Student: The target is a PIN domain-containing protein from Alphaproteobacteria: MTTFIDSNVLIAILKKTEKIHDWAVKELEACKKEGPAVISDVVYSEVSVSLEDVEKVNAFISELGLERYPNNNDDAMFRAGRAHLQYRKNKGERTGTLPDFFIGAIAEVEDAPVMTNDVGRFKTYFPNVRLITPP

The starting nanobody is: EVQLLESGGGEVQPGGSLRLSCAASGFTGSIAIMSWYRQAPGKQREWVSTILSNGLTNYAESVKGRFTISRDNAKNTLYLQMSSLRAEDTAVYYCAAVIDREDRPDLHYYWGQGTLVTVKP

Predicted structure:
Amino acid sequence: MTTFIDSNVLIAILKKTEKIHDWAVKELEACKKEGPAVISDVVYSEVSVSLEDVEKVNAFISELGLERYPNNNDDAMFRAGRAHLQYRKNKGERTGTLPDFFIGAIAEVEDAPVMTNDVGRFKTYFPNVRLITPP
Amino acid sequence: EVQLLESGGGEVQPGGSLRLSCAASGFTGSIAIMSWYRQAPGKQREWVSTILSNGLTNYAESVKGRFTISRDNAKNTLYLQMSSLRAEDTAVYYCAAVIDREDRPDLHYYWGQGTLVTVKP
Repeated sequence: MTTFIDSNVLIAILKKTEKIHDWAVKELEACKKEGPAVISDVVYSEVSVSLEDVEKVNAFISELGLERYPNNNDDAMFRAGRAHLQYRKNKGERTGTLPDFFIGAIAEVEDAPVMTNDVGRFKTYFPNVRLITPP
Repeated sequence: EVQLLESGGGEVQPGGSLRLSCAASGFTGSIAIMSWYRQAPGKQREWVSTILSNGLTNYAESVKGRFTISRDNAKNTLYLQMSSLRAEDTAVYYCAAVIDREDRPDLHYYWGQGTLVTVKP
């Protein structure tokens, strides 16, 4: 079973001082026993904030045994845009498409869970996507 | 300053075994990730194996079943037990670590100087 990993989980693995560090490491191990642990390009970009260059981000991906979600899923990209539209209709204050909409849309299209520390917008805009969250 | 010091390299016959070590020092904080990389002559550095703070391990497909990574958190020391060595395992082996330092908010990879492993025909 494929599991999509949100960037806040990956950041927690990198920083032992994060509250959810121990959970993030253990839960990544558990999901990898069940199938691929996958990240989207948006998650790649968000993790890049914390690492020095492309080579370090690619090293991190390899070290954790993560896979990249392939491009070219128009249904997922369209769904992300529709989630953003609904967000704006609910008077959301951010003007750009949020990373959560891409992550949730991909997981919905692939019928796969998202591992995340932040459930808020996933529950609102992708209620049928199963979430793996810390206790 | 942060230091990663590899040791244990040398010459070995095909089918032989070696144990590499890497001692980490020069910081206050914790080591989140420790890894082995290798670089054969004329090739790009490639990932070999990683161990996380909780003991979770990952291996490159080319070394699965032959290499075993371990760490001693009390000594901040990383190990690589290599067995069933082949000519294609000849490379300089590098220790790498991601360290969550108490005195810095950002993360960097730290690298050792490497130790040479030669598998002779």

Tutor: All structures and binding outcomes here are computed, not measured.

Student: Judge the nanobody's Leu107Gln variant: does binding drop?

Tutor: Yes, predicted binding drops. Leu107, in CDR3, rests against the target's Leu14 and Lys15. The variant has no reliable pose, but polar glutamine probably suits those hydrocarbon surfaces less well.

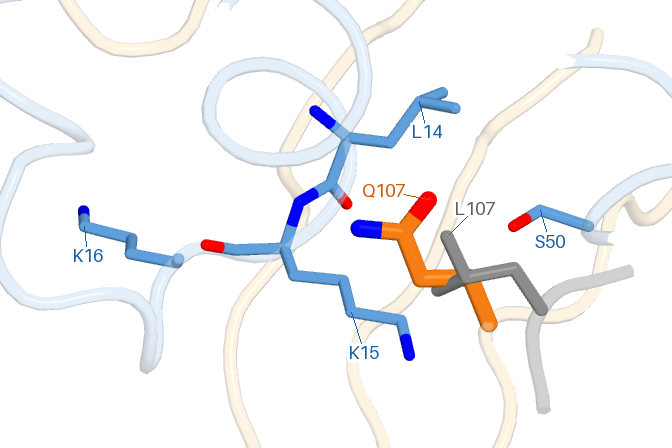
Leu107Gln overlaid on the baseline pose, with the old side chain gray, the new orange, and target Leu14 and Lys15 blue. Here and below, any dashes link polar atoms that lie close in one sampled model; the discussion ignores those that don't recur across predictions.

Student: What's the verdict on Leu56Val, Asp100Leu, Leu107Phe and Tyr109Phe together?

Tutor: Unfavourable, with weaker predicted binding. In CDR3, Tyr109 hydrogen-bonds to the target's Glu63 and Phe60 backbone. Phenylalanine lacks its hydroxyl, which may matter, but the pose is uncertain and no substitution is isolated.

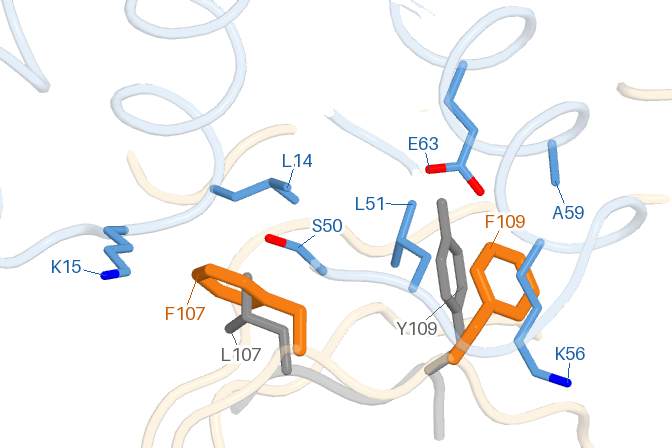
Tyr109Phe and Leu107Phe, with target Leu14, Lys56 and Glu63.

Student: Could Ala32Gly weaken the interaction?

Tutor: Yes, it is expected to. Ala32, in CDR1, touches target Leu14. Glycine removes the methyl group and may loosen the loop, though its placement is unclear.

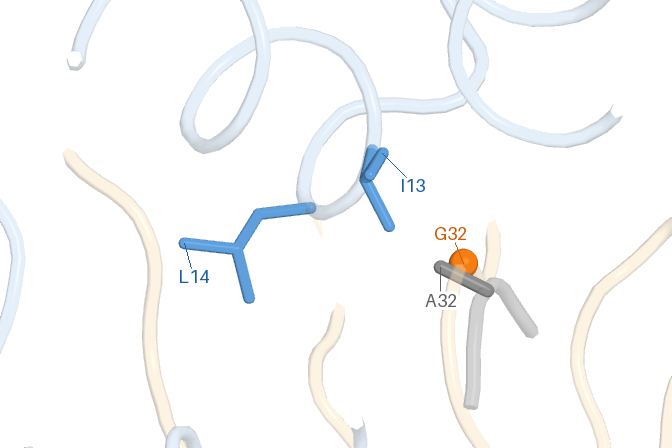
Ala32Gly, with target Ile13 and Leu14.

Student: Is combining Leu52Ala, Asn58Met, Leu107Pro and Tyr109Phe a gain in affinity?

Tutor: No, it reduces predicted affinity. In CDR2, Leu52 lies against target Val25 and Leu64, while Asn58 hydrogen-bonds to target Glu63's backbone. Both interactions could suffer, as could those of CDR3. No dependable pose emerges to clarify this.

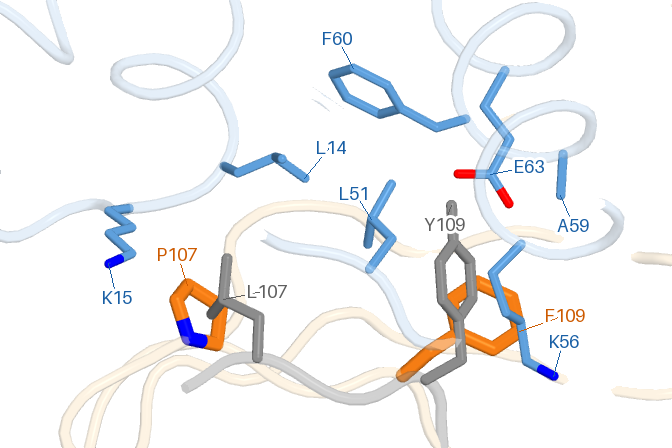
Tyr109Phe and Leu107Pro overlaid on the baseline pose, with target Leu14, Phe60 and Glu63.

Student: Comment on whether Ser35Asn favours or disfavours binding.

Tutor: It disfavours binding in the prediction. Ser35, in CDR1, hydrogen-bonds to target Glu63. Asparagine can also donate hydrogen bonds but may be too bulky here; its geometry is unresolved.

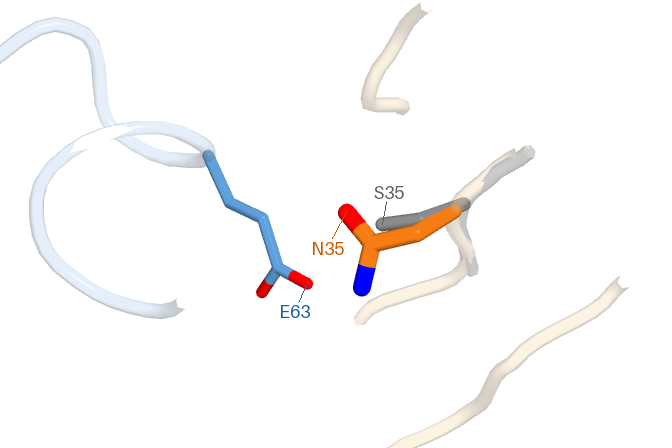
Ser35Asn overlaid on the baseline pose, with target Glu63.

Student: Would ordering Ala32Val give me a better binder than I have now?

Tutor: Yes, a better binder is predicted. Valine keeps alanine's contact with target Leu14, and its extra methyl groups plausibly fill the space more snugly. This variant replaces the start as the baseline.

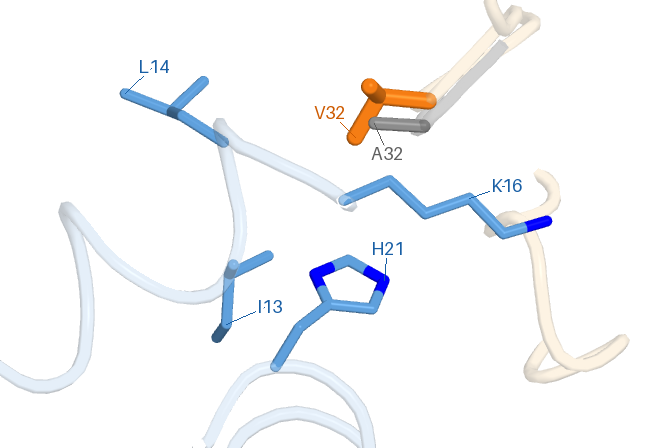
Ala32Val, with target Leu14, Lys16 and His21.

Student: Judge Asn54Leu: does binding drop?

Tutor: No, predicted binding climbs. Asn54, in CDR2, touches target Val25; leucine also reaches target Asp22 and Lys26. It probably suits the valine and the carbon stems of those charged helix residues. The binder's Val32 also picks up target Lys16. Leu54 joins the baseline.

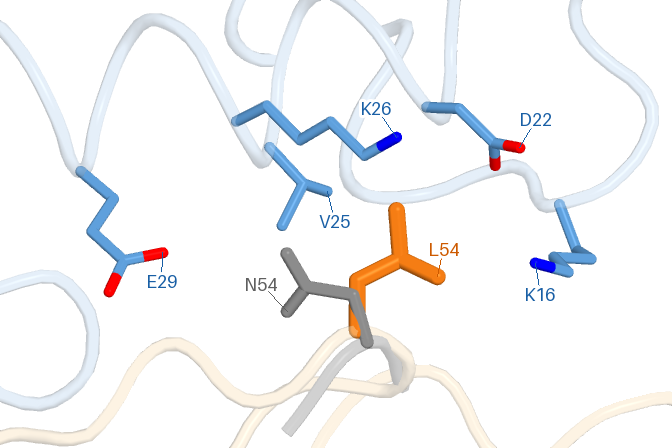
Asn54Leu, with target Asp22, Val25 and Lys26.

Student: What's the verdict on Ser35Asp, Thr50Asn, Leu56Lys and Tyr109Gln?

Tutor: Unfavourable, with far weaker predicted binding. The binder's Ser35, Thr50 and Tyr109 all meet target Glu63. Aspartate could repel that glutamate, and glutamine gives up tyrosine's ring. Without a trustworthy pose or separate variants, both remain suspicions.

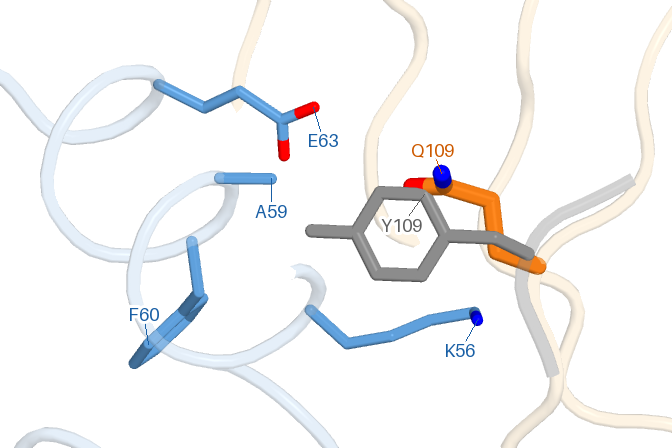
Tyr109Gln overlaid on the baseline pose, with target Lys56, Phe60 and Glu63.

Student: Could Val32Gln weaken the interaction?

Tutor: Yes, it is expected to weaken it greatly. Val32 sits against target Leu14 and Lys16, whereas glutamine cannot be placed reliably. Valine beats alanine, which beats glycine, so the site seems to favour compact hydrophobic bulk over a longer polar chain.

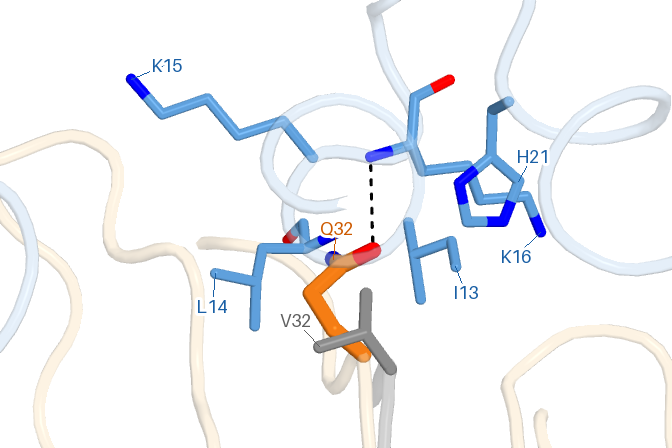
Val32Gln, with target Leu14, Lys16 and His21.

Student: Is Leu54Lys a gain-of-affinity substitution?

Tutor: No, it sharply reduces predicted affinity. Leu54 covers target Asp22, Val25 and Lys26. Lysine might seem a partner for the aspartate, but no convincing pose supports that. Its charge may sit poorly beside the target's valine and lysine.

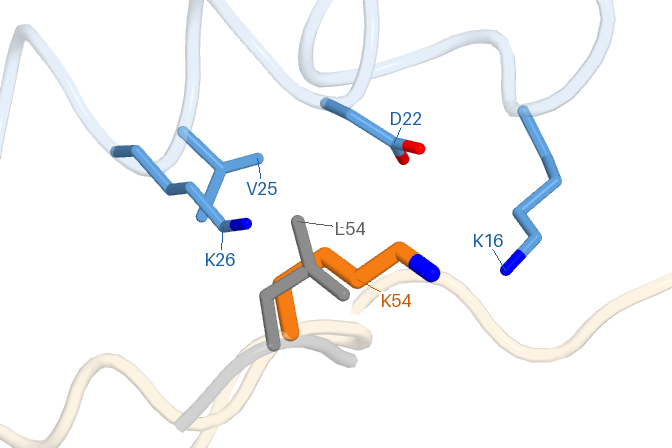
Leu54Lys, with target Asp22, Val25 and Lys26.

Student: Comment on whether Leu56Val alone favours or disfavours binding.

Tutor: It strongly favours predicted binding. This CDR2 residue touches target Val25 and Glu29 before and after, so its own contacts don't explain the gain. Elsewhere, the binder's Val32 gains target His21, His108 hydrogen-bonds to target Ser50's backbone, and Leu107 trades target Leu14 for Glu52. Perhaps the shorter side chain lets the nanobody settle differently. Val56 joins the baseline, although it appeared earlier in a losing combination.

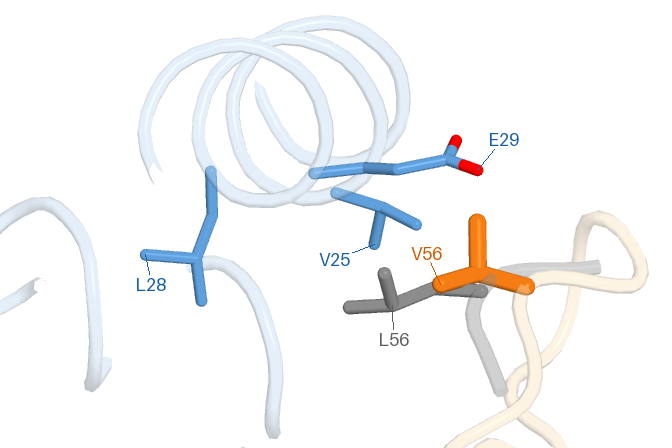
Leu56Val, with target Val25, Leu28 and Glu29.

Student: Would ordering Ser30Arg, Ser53Asp, Leu54Phe and Asp100Met together give me a better binder?

Tutor: No, a far worse one is predicted. The binder's Ser30 touches target Lys16, and its Asp100 contacts target Lys15 and the Lys16 backbone. Adding positive charge and removing that aspartate near two lysines may hurt, and phenylalanine may crowd the helix. The pose and the culprit stay uncertain.

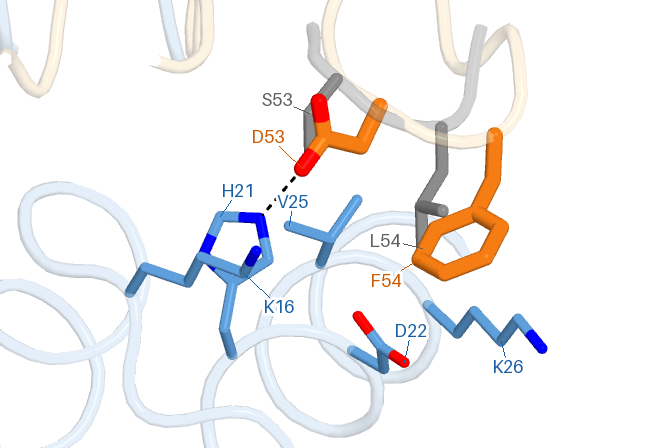
Leu54Phe and Ser53Asp, with target Lys16, His21 and Val25.

Student: Judge the variant with Ser30Thr, Val32Leu, Ser53Gly and Asp106Thr: does binding drop?

Tutor: Yes, predicted binding drops steeply. Val32 nestles among target Leu14, Lys16 and His21, where leucine may be too large. Glycine also removes the hydroxyl of Ser53, which hydrogen-bonds to target His21. Neither explanation is isolated, and the new contacts are unknown.

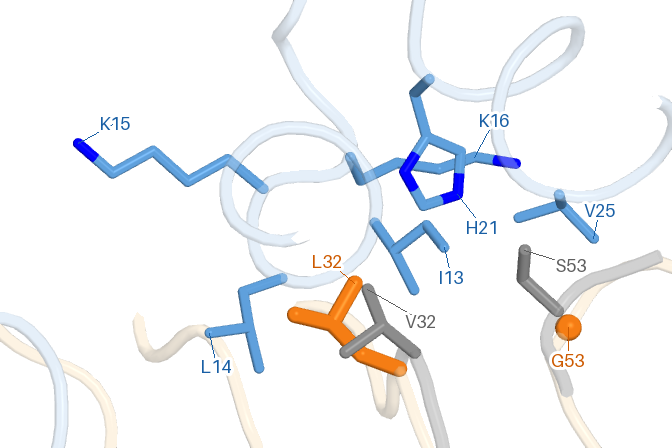
Val32Leu and Ser53Gly, with target Leu14, Lys16 and His21.

Student: What's the verdict on Val98Tyr, Asp106Ser, Leu107Ile and Tyr109Ile?

Tutor: Unfavourable, with weaker modelled binding. In CDR3, Val98 only grazes the target, whereas tyrosine meets target Leu14 and Phe60 and hydrogen-bonds to Glu63. But Ile109 retains only target Lys56, losing Tyr109's hydrogen bonds and broad packing. Ile107 swaps target Glu52 for Leu14, and Ser106 makes no lasting contact. The losses, including some in CDR1, seem to outweigh the gains.

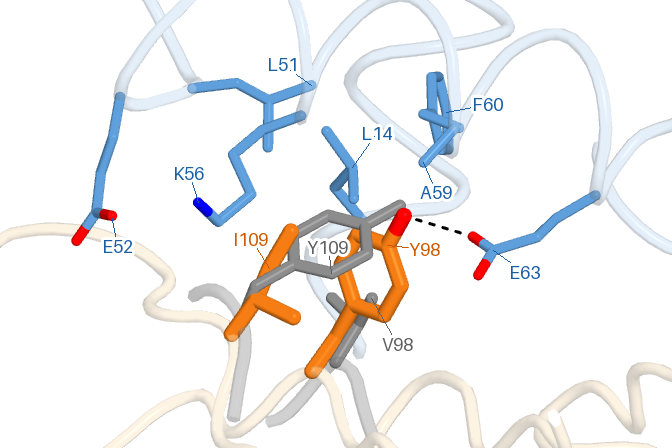
Tyr109Ile and Val98Tyr, with target Leu14, Lys56, Phe60 and Glu63.

Student: Could Ile33Arg, Ser35Asn, Ser53Ala and His108Leu weaken the interaction?

Tutor: Yes, a large loss is expected. Ile33 leans on target Phe60 and Glu63, and arginine may fit poorly there. The other substitutions replace residues that hydrogen-bond to target Glu63, His21 and the Ser50 backbone. Ser35Asn was already unfavourable alone, but its share here is unknown, and the pose is unsettled.

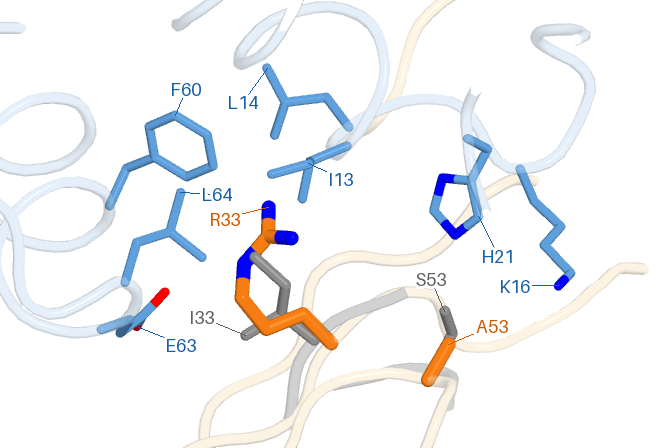
Ile33Arg and Ser53Ala overlaid on the baseline pose, with target His21, Phe60 and Glu63.

Student: Is combining Ile33Leu, Ser53Asp, Val98Leu and Asp106Leu a gain in affinity?

Tutor: Yes, predicted affinity improves. Leu33 keeps target Phe60 and Glu63. Asp53 preserves the hydrogen bond to target His21 and adds a salt bridge to target Lys16. Two marginal CDR3 positions now engage: Leu98 against target Leu51 and Phe60, and Leu106 against target Ser50. Leu107 regains target Leu14, although Val32 loses target Lys16 and His21. No substitution earns the credit alone, and all four are kept.

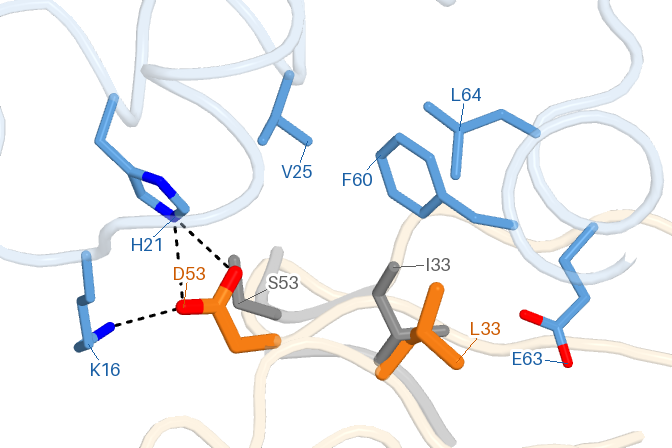
Ile33Leu and Ser53Asp, with target Lys16, His21, Phe60 and Glu63.

Student: Which design is best overall?

Tutor: That last variant, predicted to bind far better than the start. It carries Ala32Val, Ile33Leu, Ser53Asp, Asn54Leu, Leu56Val, Val98Leu and Asp106Leu: EVQLLESGGGEVQPGGSLRLSCAASGFTGSIVLMSWYRQAPGKQREWVSTILDLGVTNYAESVKGRFTISRDNAKNTLYLQMSSLRAEDTAVYYCAALIDREDRPLLHYYWGQGTLVTVKP

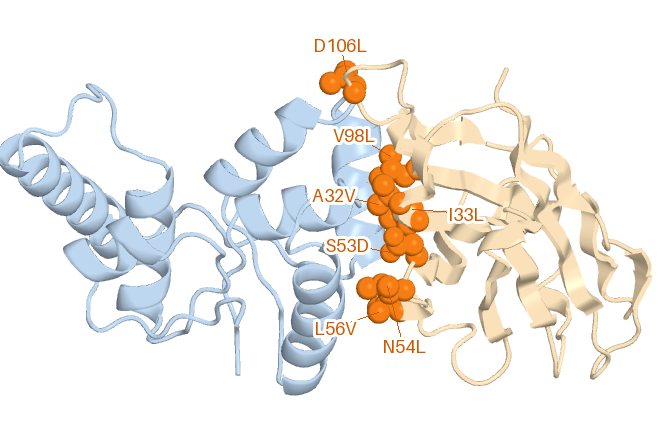
The final complex, with the target pale blue, the binder pale orange and substituted side chains as orange spheres.

Student: What does this target want from a binder?

Tutor: The predictions favour surrounding target Glu63 with hydrogen bonds from the binder's Ser35, Tyr37, Asn58 and Tyr109, supported by its Trp47 and Thr50. They also favour well-sized aliphatic side chains: Val32 on target Leu14, Leu54 and Val56 around target Val25, and, as part of a combination, Leu33 and Leu98 on target Phe60. The binder's Asp53 and Asp100 complement target Lys16 and Lys15.

On the binder, the predictions argue against glycine or glutamine at 32, asparagine at 35, lysine at 54 and glutamine at 107. Every variant replacing Tyr109 also fares worse, though always alongside other substitutions, so keeping it is the cautious choice.